# Editing a minibinder against a bacterial HotDog ACOT-type domain-containing protein

The target was a bacterial HotDog ACOT-type domain-containing protein.

Target sequence: MEPELTQAPAHSVRRSQVEMTEHVLPEYTNSLGNIFGGQIMCWIDICAAIAAQRHCRSVVVTRSIDAVEFIKPIKTGHIVVLRGQVNATFHTSMECGVSVWSESPLTGELHKAVKAYATFVALDEHGRPKKVPPLVLGSDEDRRRADAAGARRAARLAVRAASHDTGASRLPPP

Starting binder: MRQDYRNPAVRAYAAFQLGVDPEDFNEKHEKAGDVYFRAVAQVREAAGGRPMPASEFFREVGERFLHPSSPEDRRDIAEAFR

Here is the predicted structure of the unmutated complex.
Amino acid sequence: MEPELTQAPAHSVRRSQVEMTEHVLPEYTNSLGNIFGGQIMCWIDICAAIAAQRHCRSVVVTRSIDAVEFIKPIKTGHIVVLRGQVNATFHTSMECGVSVWSESPLTGELHKAVKAYATFVALDEHGRPKKVPPLVLGSDEDRRRADAAGARRAARLAVRAASHDTGASRLPPP
Amino acid sequence: MRQDYRNPAVRAYAAFQLGVDPEDFNEKHEKAGDVYFRAVAQVREAAGGRPMPASEFFREVGERFLHPSSPEDRRDIAEAFR
């Protein structure tokens, strides 16, 4: 039985959707048994990259991880479920959204722990930015998310213009 | 340089990176947060503006954070996770 996502129209938001499942290993945790954010950021980057790759079918690179909302820690023994998708496309870049959930292996209870947005750039075979296919918005929810992504991008660009910032960092400020 | 932990965004980011519940975040976590942010600054300085994959960046930060040369920093980290 094929997953519903593989039957979605080409370049649709649904076609870009990713679910990753990870175990919390002790090496990822502090001595209280909670996972370090850096490991979560690595998983977010991977999940978002896959969503971007599904959309554009080319090499992608992380431009930035633009915002991270931390809700609660994730403990040793829990299952980490990441759900990602492309929210919006621009000329050579895409914004991906990733939600990170903690699942109790004993009860199956699922709690949202992290929400993040990342920007990816598509590359051609020479490593140069290339135009991404337009995102097909199939629902009001898709349109709302694309509008929100556009607003986040506009805010980032306004900050760069005001500060004459090089825009080199792909990670949130400390 | 110390971060301003009265800023909710700074507190939330520090709590996230340390794996500490924001509700439990206090002065001992601020000290460990300072060690973490110094590690971040060190990795950024060493990179000199070079782009880094997220996995490389956080591995480099984690190495410096978990194995600081300063005895005071090692103590601050240990206290945060006691």

Every structure and binding outcome here is a prediction from a modelled interface, not a measurement.

## Leu18Gly/Arg44Tyr

The first design changed binder Leu18, whose backbone hydrogen-bonded to target Asn30, and binder Arg44, which lay against target Pro174. Given these edits, predicted binding dropped sharply, and the starting binder remained the incumbent. No reliable complex emerged. Glycine may have loosened the end of helix 1, but the two effects could not be separated.

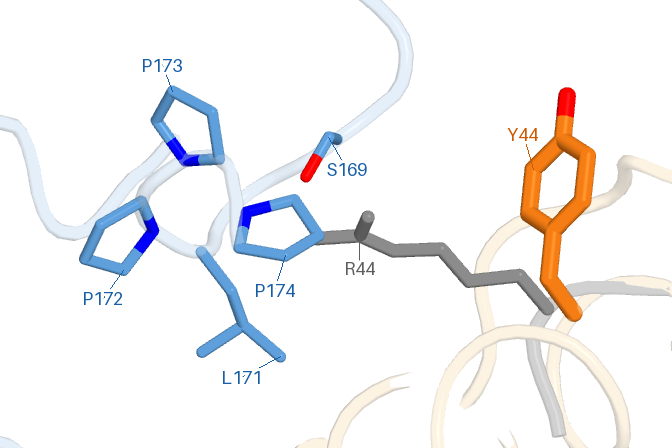
Arg44Tyr laid onto the earlier pose near target Leu171 to Pro174, with the old side chain gray, the new one orange and target residues blue. Here and below, any dashes link polar atoms that lie close in one sampled model; the text counts only contacts that most of the models share.

## Tyr13Ile/Ala54His

In the binder, Tyr13 on helix 1 rested on target Pro172 and Pro174, while Ala54 on helix 3 touched target Asp45. With both replaced, modelled binding went down steeply. The binder could not be placed with confidence, so the lost ring and the added bulk were both suspects.

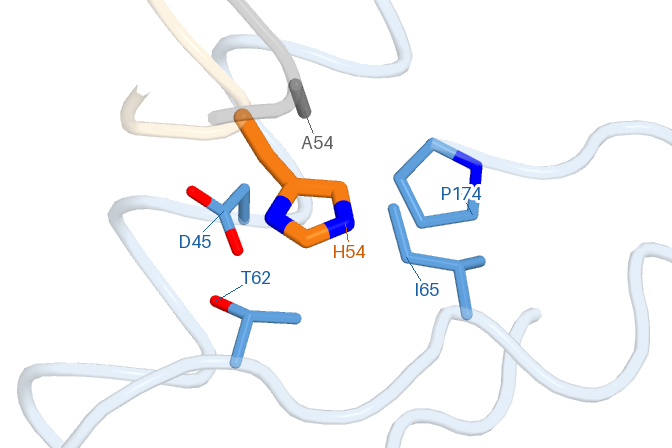
Ala54His beside target Asp45, Thr62, Ile65 and Pro174.

## Pro22Tyr

Binder Pro22, in the loop after helix 1, leaned on target Phe70. The computed change in binding for tyrosine was a large decrease. There was no dependable pose to inspect, though the loop may have had trouble accommodating a large aromatic ring.

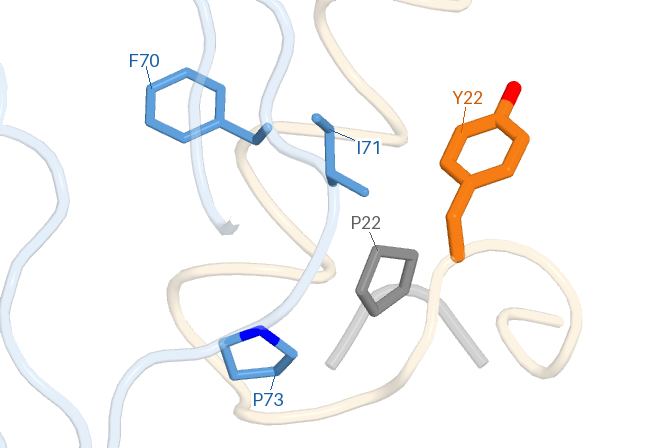
Pro22Tyr near target Phe70, Ile71 and Pro73.

## Phe16Gln/Pro22Val

Binder Phe16, on helix 1, sat among target Gly37, Ile40, Met41, Val68, Phe70 and Val114, with a main-chain hydrogen bond to Gly37. Editing it along with binder Pro22, another neighbour of target Phe70, greatly weakened the predicted interaction. No convincing complex remained. A polar amide probably suited that greasy pocket poorly, although the loop edit could also have contributed.

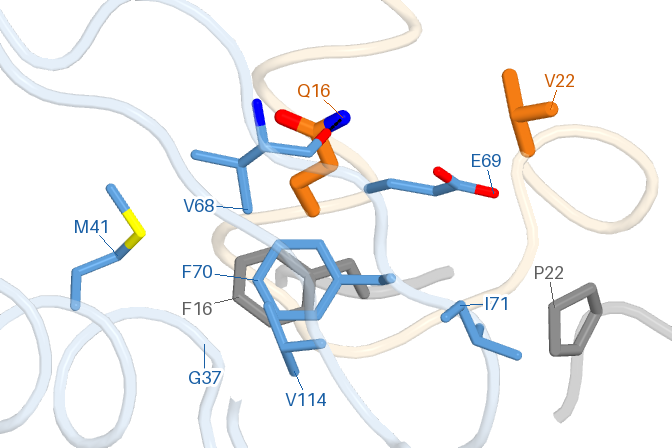
Phe16Gln/Pro22Val with target Gly37, Met41, Val68, Phe70 and Val114.

## Asn7Asp

Binder Asn7 lay in the loop before helix 1 and had no consistent partner on the target. Given aspartate there, predicted binding rose, and this design became the incumbent. Asp7 made no stable contact either, so the contacts did not explain the gain. A longer-range effect of the negative charge was one possibility.

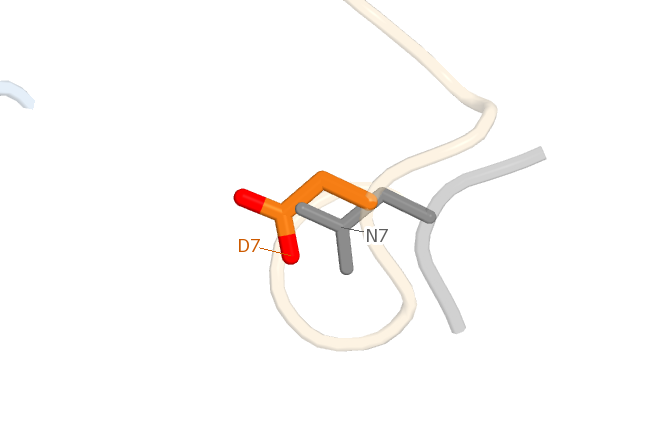
Asn7Asp, with no target residue close enough to be drawn.

## Arg44Tyr/Ala54His

In the new incumbent, Arg44 on helix 2 touched target Pro173, and Ala54 still met target Asp45. With this pair of edits, modelled binding went down. The tyrosine kept the proline contact, but the histidine lay against target Ile65 instead of Asp45, and binder Ser55 lost target Cys42. The larger residue may have nudged helix 3, though neither edit was tested alone.

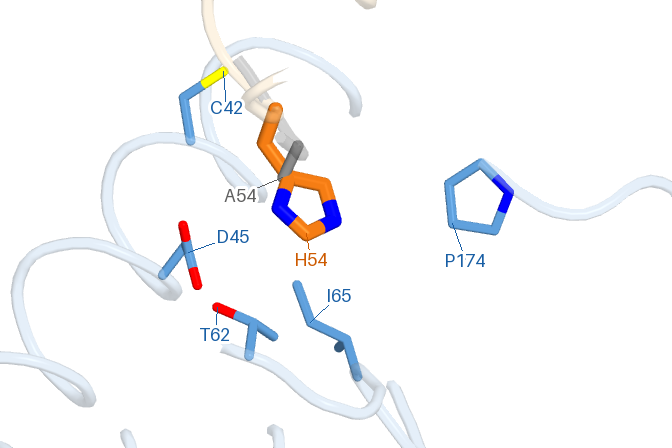
Ala54His among target Cys42, Asp45, Thr62 and Ile65.

## Phe16Val

This design changed only binder Phe16, the ring in the pocket between target Met41 and Phe70. The predicted effect on binding was a large decrease, and no trustworthy pose was found. Valine is hydrophobic but short and branched, so the pocket appeared to need reach as well as a nonpolar surface.

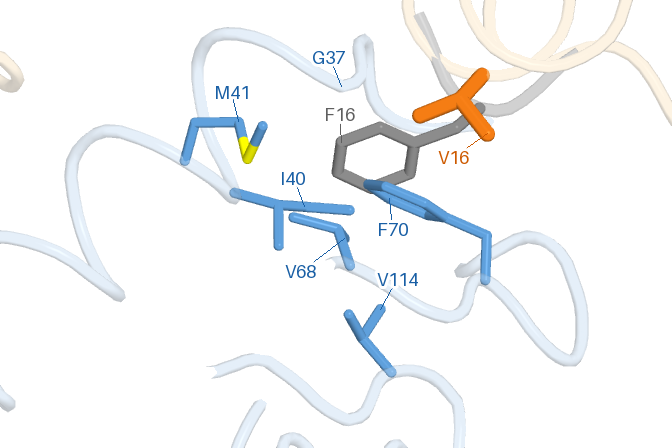
Phe16Val with target Gly37, Ile40, Met41, Val68, Phe70 and Val114.

## Phe16Ala/Arg44Leu

Here the binder's pocket residue, Phe16, became alanine, and its Arg44, next to target Pro173, became leucine. Together they severely weakened the computed interaction. The binder again had no well-defined position. Given the valine result, losing the ring was probably enough, and the leucine's effect remained unknown.

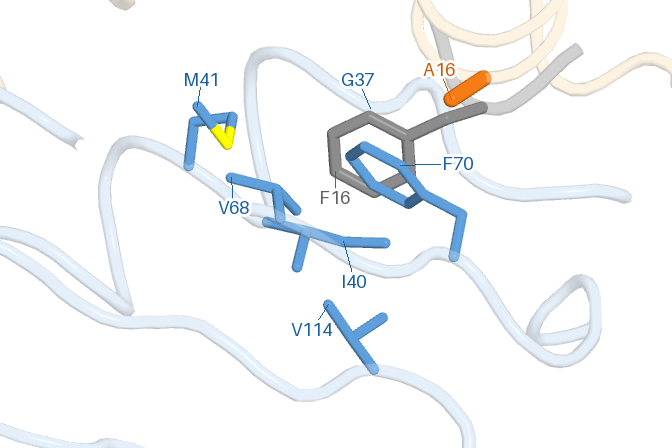
Phe16Ala with target Ile40, Met41, Val68, Phe70 and Val114.

## Tyr13Phe

The incumbent's Tyr13 lay against target Leu171 and Pro173. With its hydroxyl removed, predicted binding dropped. The phenylalanine kept target Pro173 but exchanged Leu171 for Phe70. The hydroxyl may have helped orient the ring toward the target's C-terminal tail, although it had shown no hydrogen bond to the target.

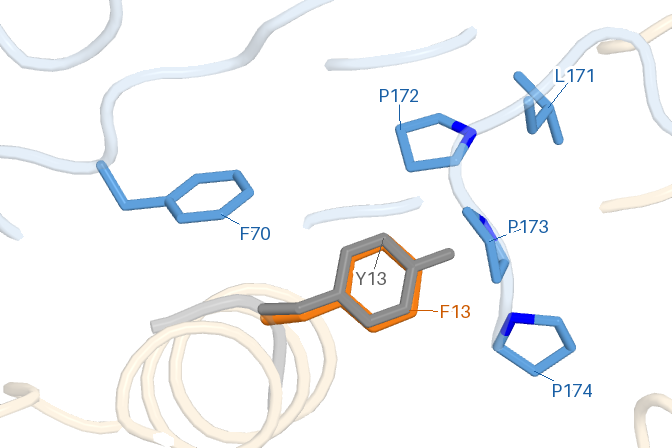
Tyr13Phe near target Phe70 and Leu171 to Pro174.

## Ala15Val

Binder Ala15, on helix 1, only grazed target Phe70. With valine in its place, modelled binding went down a long way. Val15 found no lasting contact, and binder Phe16, Pro22 and Phe81 lost target Val68, Phe70 and Leu32, respectively. A β-branched residue, bulkier than alanine and less comfortable in a helix, probably disturbed how the binder sat.

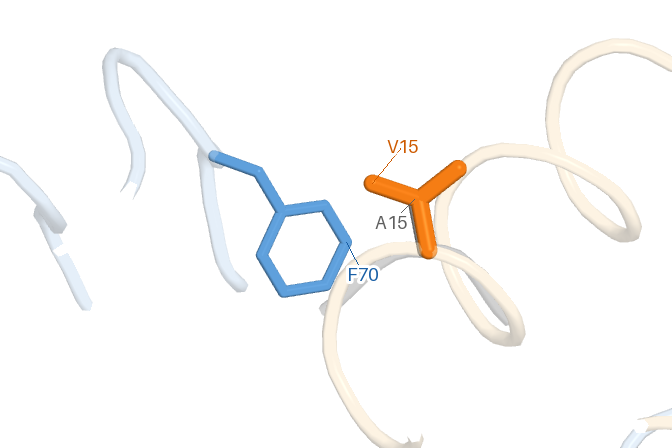
Ala15Val beside target Phe70.

## Ala54Gly

This edit removed the methyl group of binder Ala54, next to target Asp45. The computed change in binding was essentially none, and the incumbent stayed. The glycine backbone hydrogen-bonded to target Asp45 and Thr62, and binder Ser55 gained contacts with target Asp45 and Ile46, while binder Phe58 lost target Cys42. The new contacts may have been offset by that loss and by glycine's flexibility.

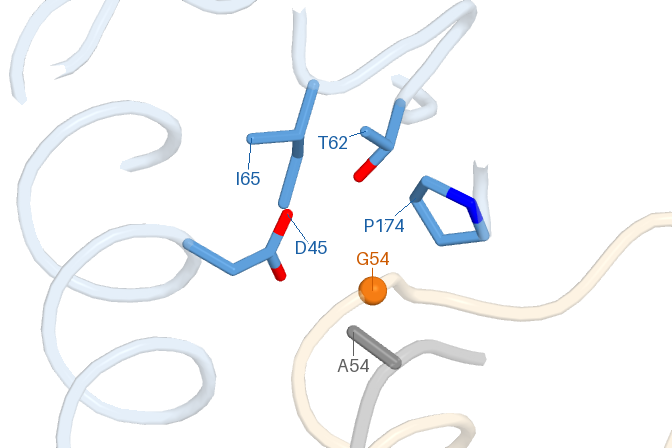
Ala54Gly near target Asp45, Thr62, Ile65 and Pro174.

## Gln17Met

Binder Gln17, on helix 1, sat against target Gly37, shared a main-chain hydrogen bond with it, and also bonded to the backbone of target Gly38. Methionine strengthened the predicted interaction and joined Asn7Asp in the incumbent. It gave up the Gly38 bond, kept the Gly37 contacts and reached target Met41. Extending the hydrophobic patch beside binder Phe16 was apparently worth more than the polar contact.

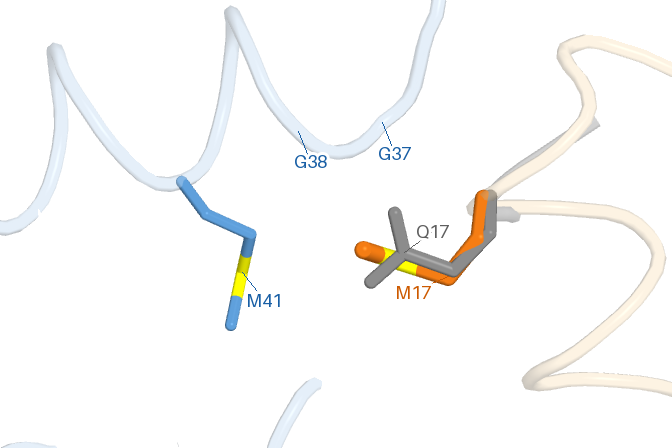
Gln17Met with target Gly37, Gly38 and Met41.

## Ala9Leu/Phe37Tyr

Binder Ala9, on helix 1, brushed target Leu171, and binder Phe37, on helix 2, rested on target Pro172. Given both edits, predicted binding dropped. Neither new residue held a contact, and the binder shifted. It gained contacts with target Phe36 and Gly38 but lost backbone hydrogen bonds to target Gly37 and Asn30. Those bonds probably mattered more, though either edit could have caused the shift.

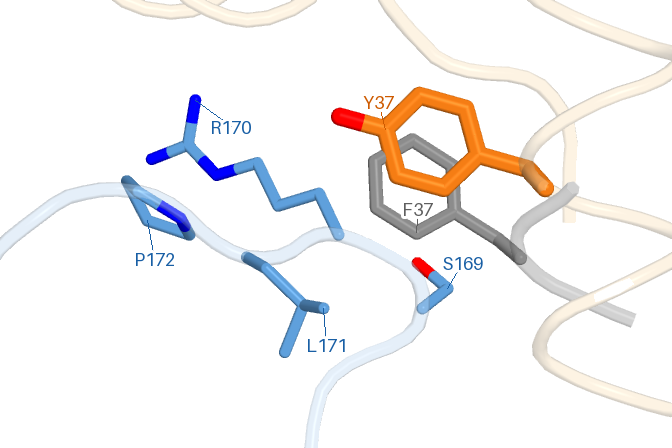
Phe37Tyr near target Ser169, Arg170, Leu171 and Pro172.

## Ala9Glu/Arg75Glu

Glutamate replaced both binder Ala9, at the edge of target Leu171, and binder Arg75, on helix 4 with no regular target partner. Modelled binding went up, and both edits passed into the incumbent. Glu9 formed a salt bridge with target Arg170, binder Asp21 picked up target Pro73, and Glu75 remained unengaged. The salt bridge was an attractive explanation, but the charge reversal at position 75 could also have contributed.

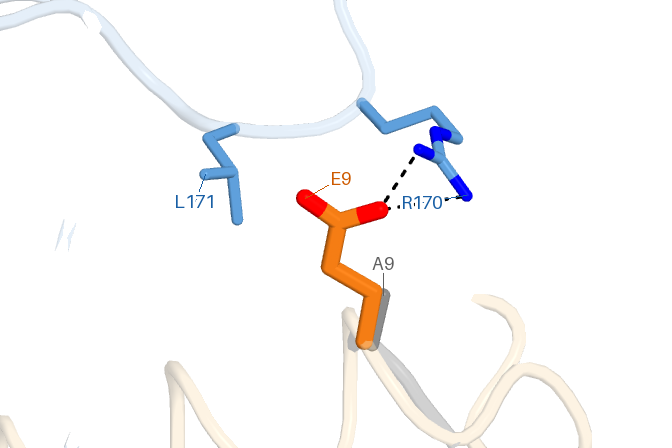
Ala9Glu beside target Arg170 and Leu171.

## Leu18Phe/Ala54Tyr

Aromatic rings replaced binder Leu18, backbone-bonded to target Asn30, and binder Ala54, against target Asp45. The predicted result was a large decrease in binding. Tyr54 touched target Asp45, Thr62 and Ile65 and bonded to the Ile65 backbone, while Phe18 only skimmed target Asn30 and Asn34. The binder moved, and its Phe16 and Gly19 lost their hydrogen bonds to target Gly37 and Asn30. One or both rings may have levered helix 1 out of position.

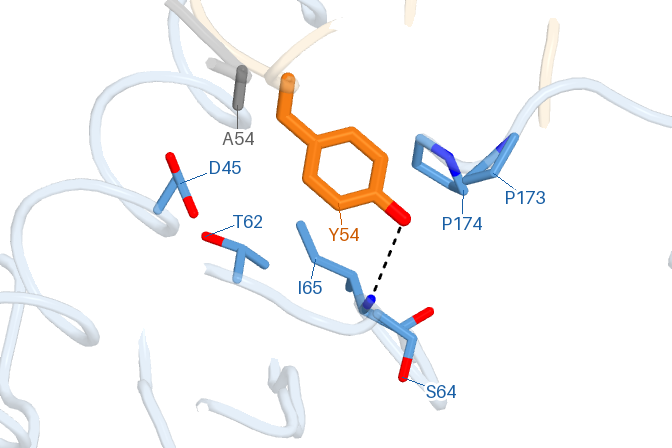
Ala54Tyr among target Asp45, Thr62, Ser64 and Ile65.

## Pro22Leu

Binder Pro22 still leaned on target Phe70 in the incumbent. Leucine left the computed interaction about where it was and was not carried forward. It made no persistent contact, and the pose shifted. Proline therefore seemed dispensable here, and the earlier tyrosine result may have reflected that ring's shape or the different background.

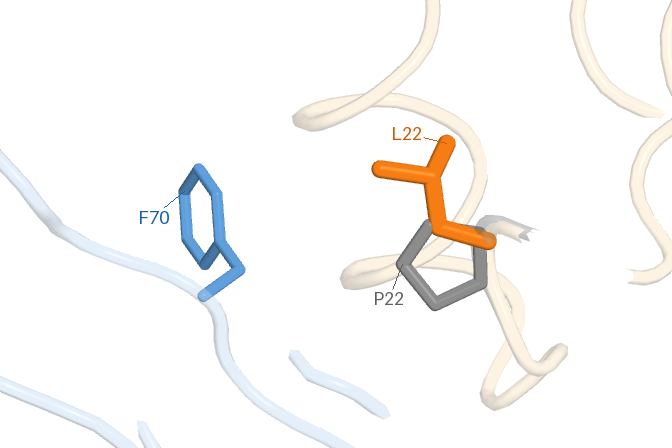
Pro22Leu beside target Phe70.

## Phe16Val

Valine again replaced binder Phe16 in the pocket lined by target Ile40, Met41, Val68, Phe70 and Val114, now with binder Met17 alongside. Predicted binding dropped sharply. This time a pose was available: Val16 kept the main-chain bond to target Gly37, but its packing was reduced to Phe70. That supported the idea that the side chain had to fill the pocket.

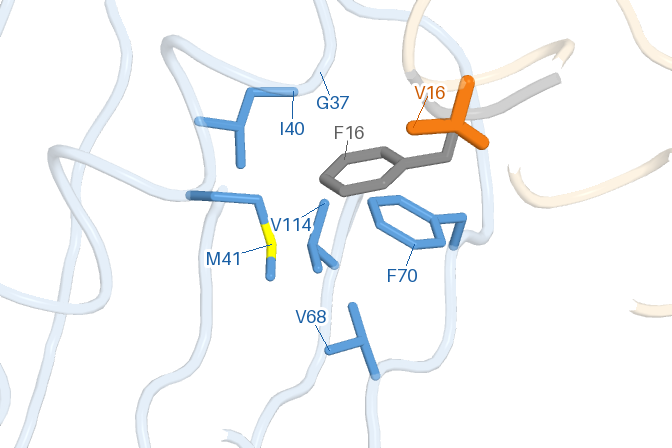
Phe16Val among target Gly37, Ile40, Met41, Val68, Phe70 and Val114.

## Phe81Tyr

Binder Phe81, on helix 4, lay against target Asn30, Leu32 and Phe36, with its backbone bonded to target Ser31. With tyrosine, modelled binding stayed roughly put, and the incumbent was retained. Tyr81 kept the Asn30 and Leu32 contacts and lost the others, suggesting some tolerance at this site.

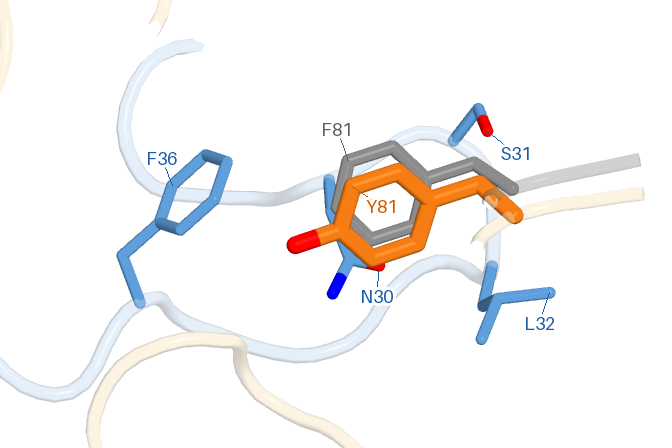
Phe81Tyr with target Asn30, Ser31, Leu32 and Phe36.

## Asn7Asp/Ala9Glu/Gln17Met/Arg75Glu

The best design overall carried these four edits and was predicted to bind far better than the starting binder. In its confidently modelled interface, both Asp7 and Glu9 formed salt bridges with target Arg170, a contact Asp7 had lacked when first introduced.

Final binder: MRQDYRDPEVRAYAAFMLGVDPEDFNEKHEKAGDVYFRAVAQVREAAGGRPMPASEFFREVGERFLHPSSPEDREDIAEAFR

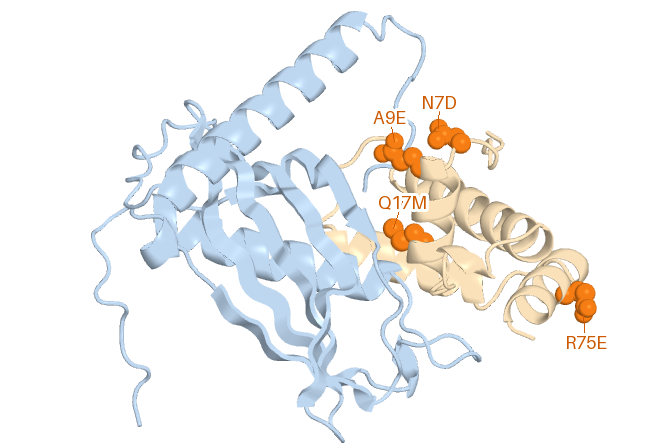
The whole final complex, with the target pale blue, the binder pale orange and the side chains that differ from the start as orange spheres.

## What this target wants from a binder

Above all, the predictions favored phenylalanine at binder position 16, filling the pocket formed by target Ile40, Met41, Val68, Phe70 and Val114. Around it they preferred methionine at 17, alanine at 15 and tyrosine at 13, with the backbone of binder residues 16 to 19 hydrogen-bonded to target Gly37, Asn30 and Asn34. They also favored acidic residues near target Arg170, although Glu9 was only tested together with Glu75.

Further hydrophobic contacts came from binder Phe58 against target Met41 and Cys42, and from binder Phe65, Leu66 and Phe81 around target Phe36. Of these, only position 81 was edited, and it accepted tyrosine. Binder position 54 accepted alanine or glycine.

The predictions argued against shrinking binder residue 16, or placing valine at 15 or tyrosine at 22. Bulky residues at 54 also fared poorly, though always alongside another edit. Designs that gained new contacts while losing the backbone bonds to target Gly37 and Asn30 were predicted to bind less well.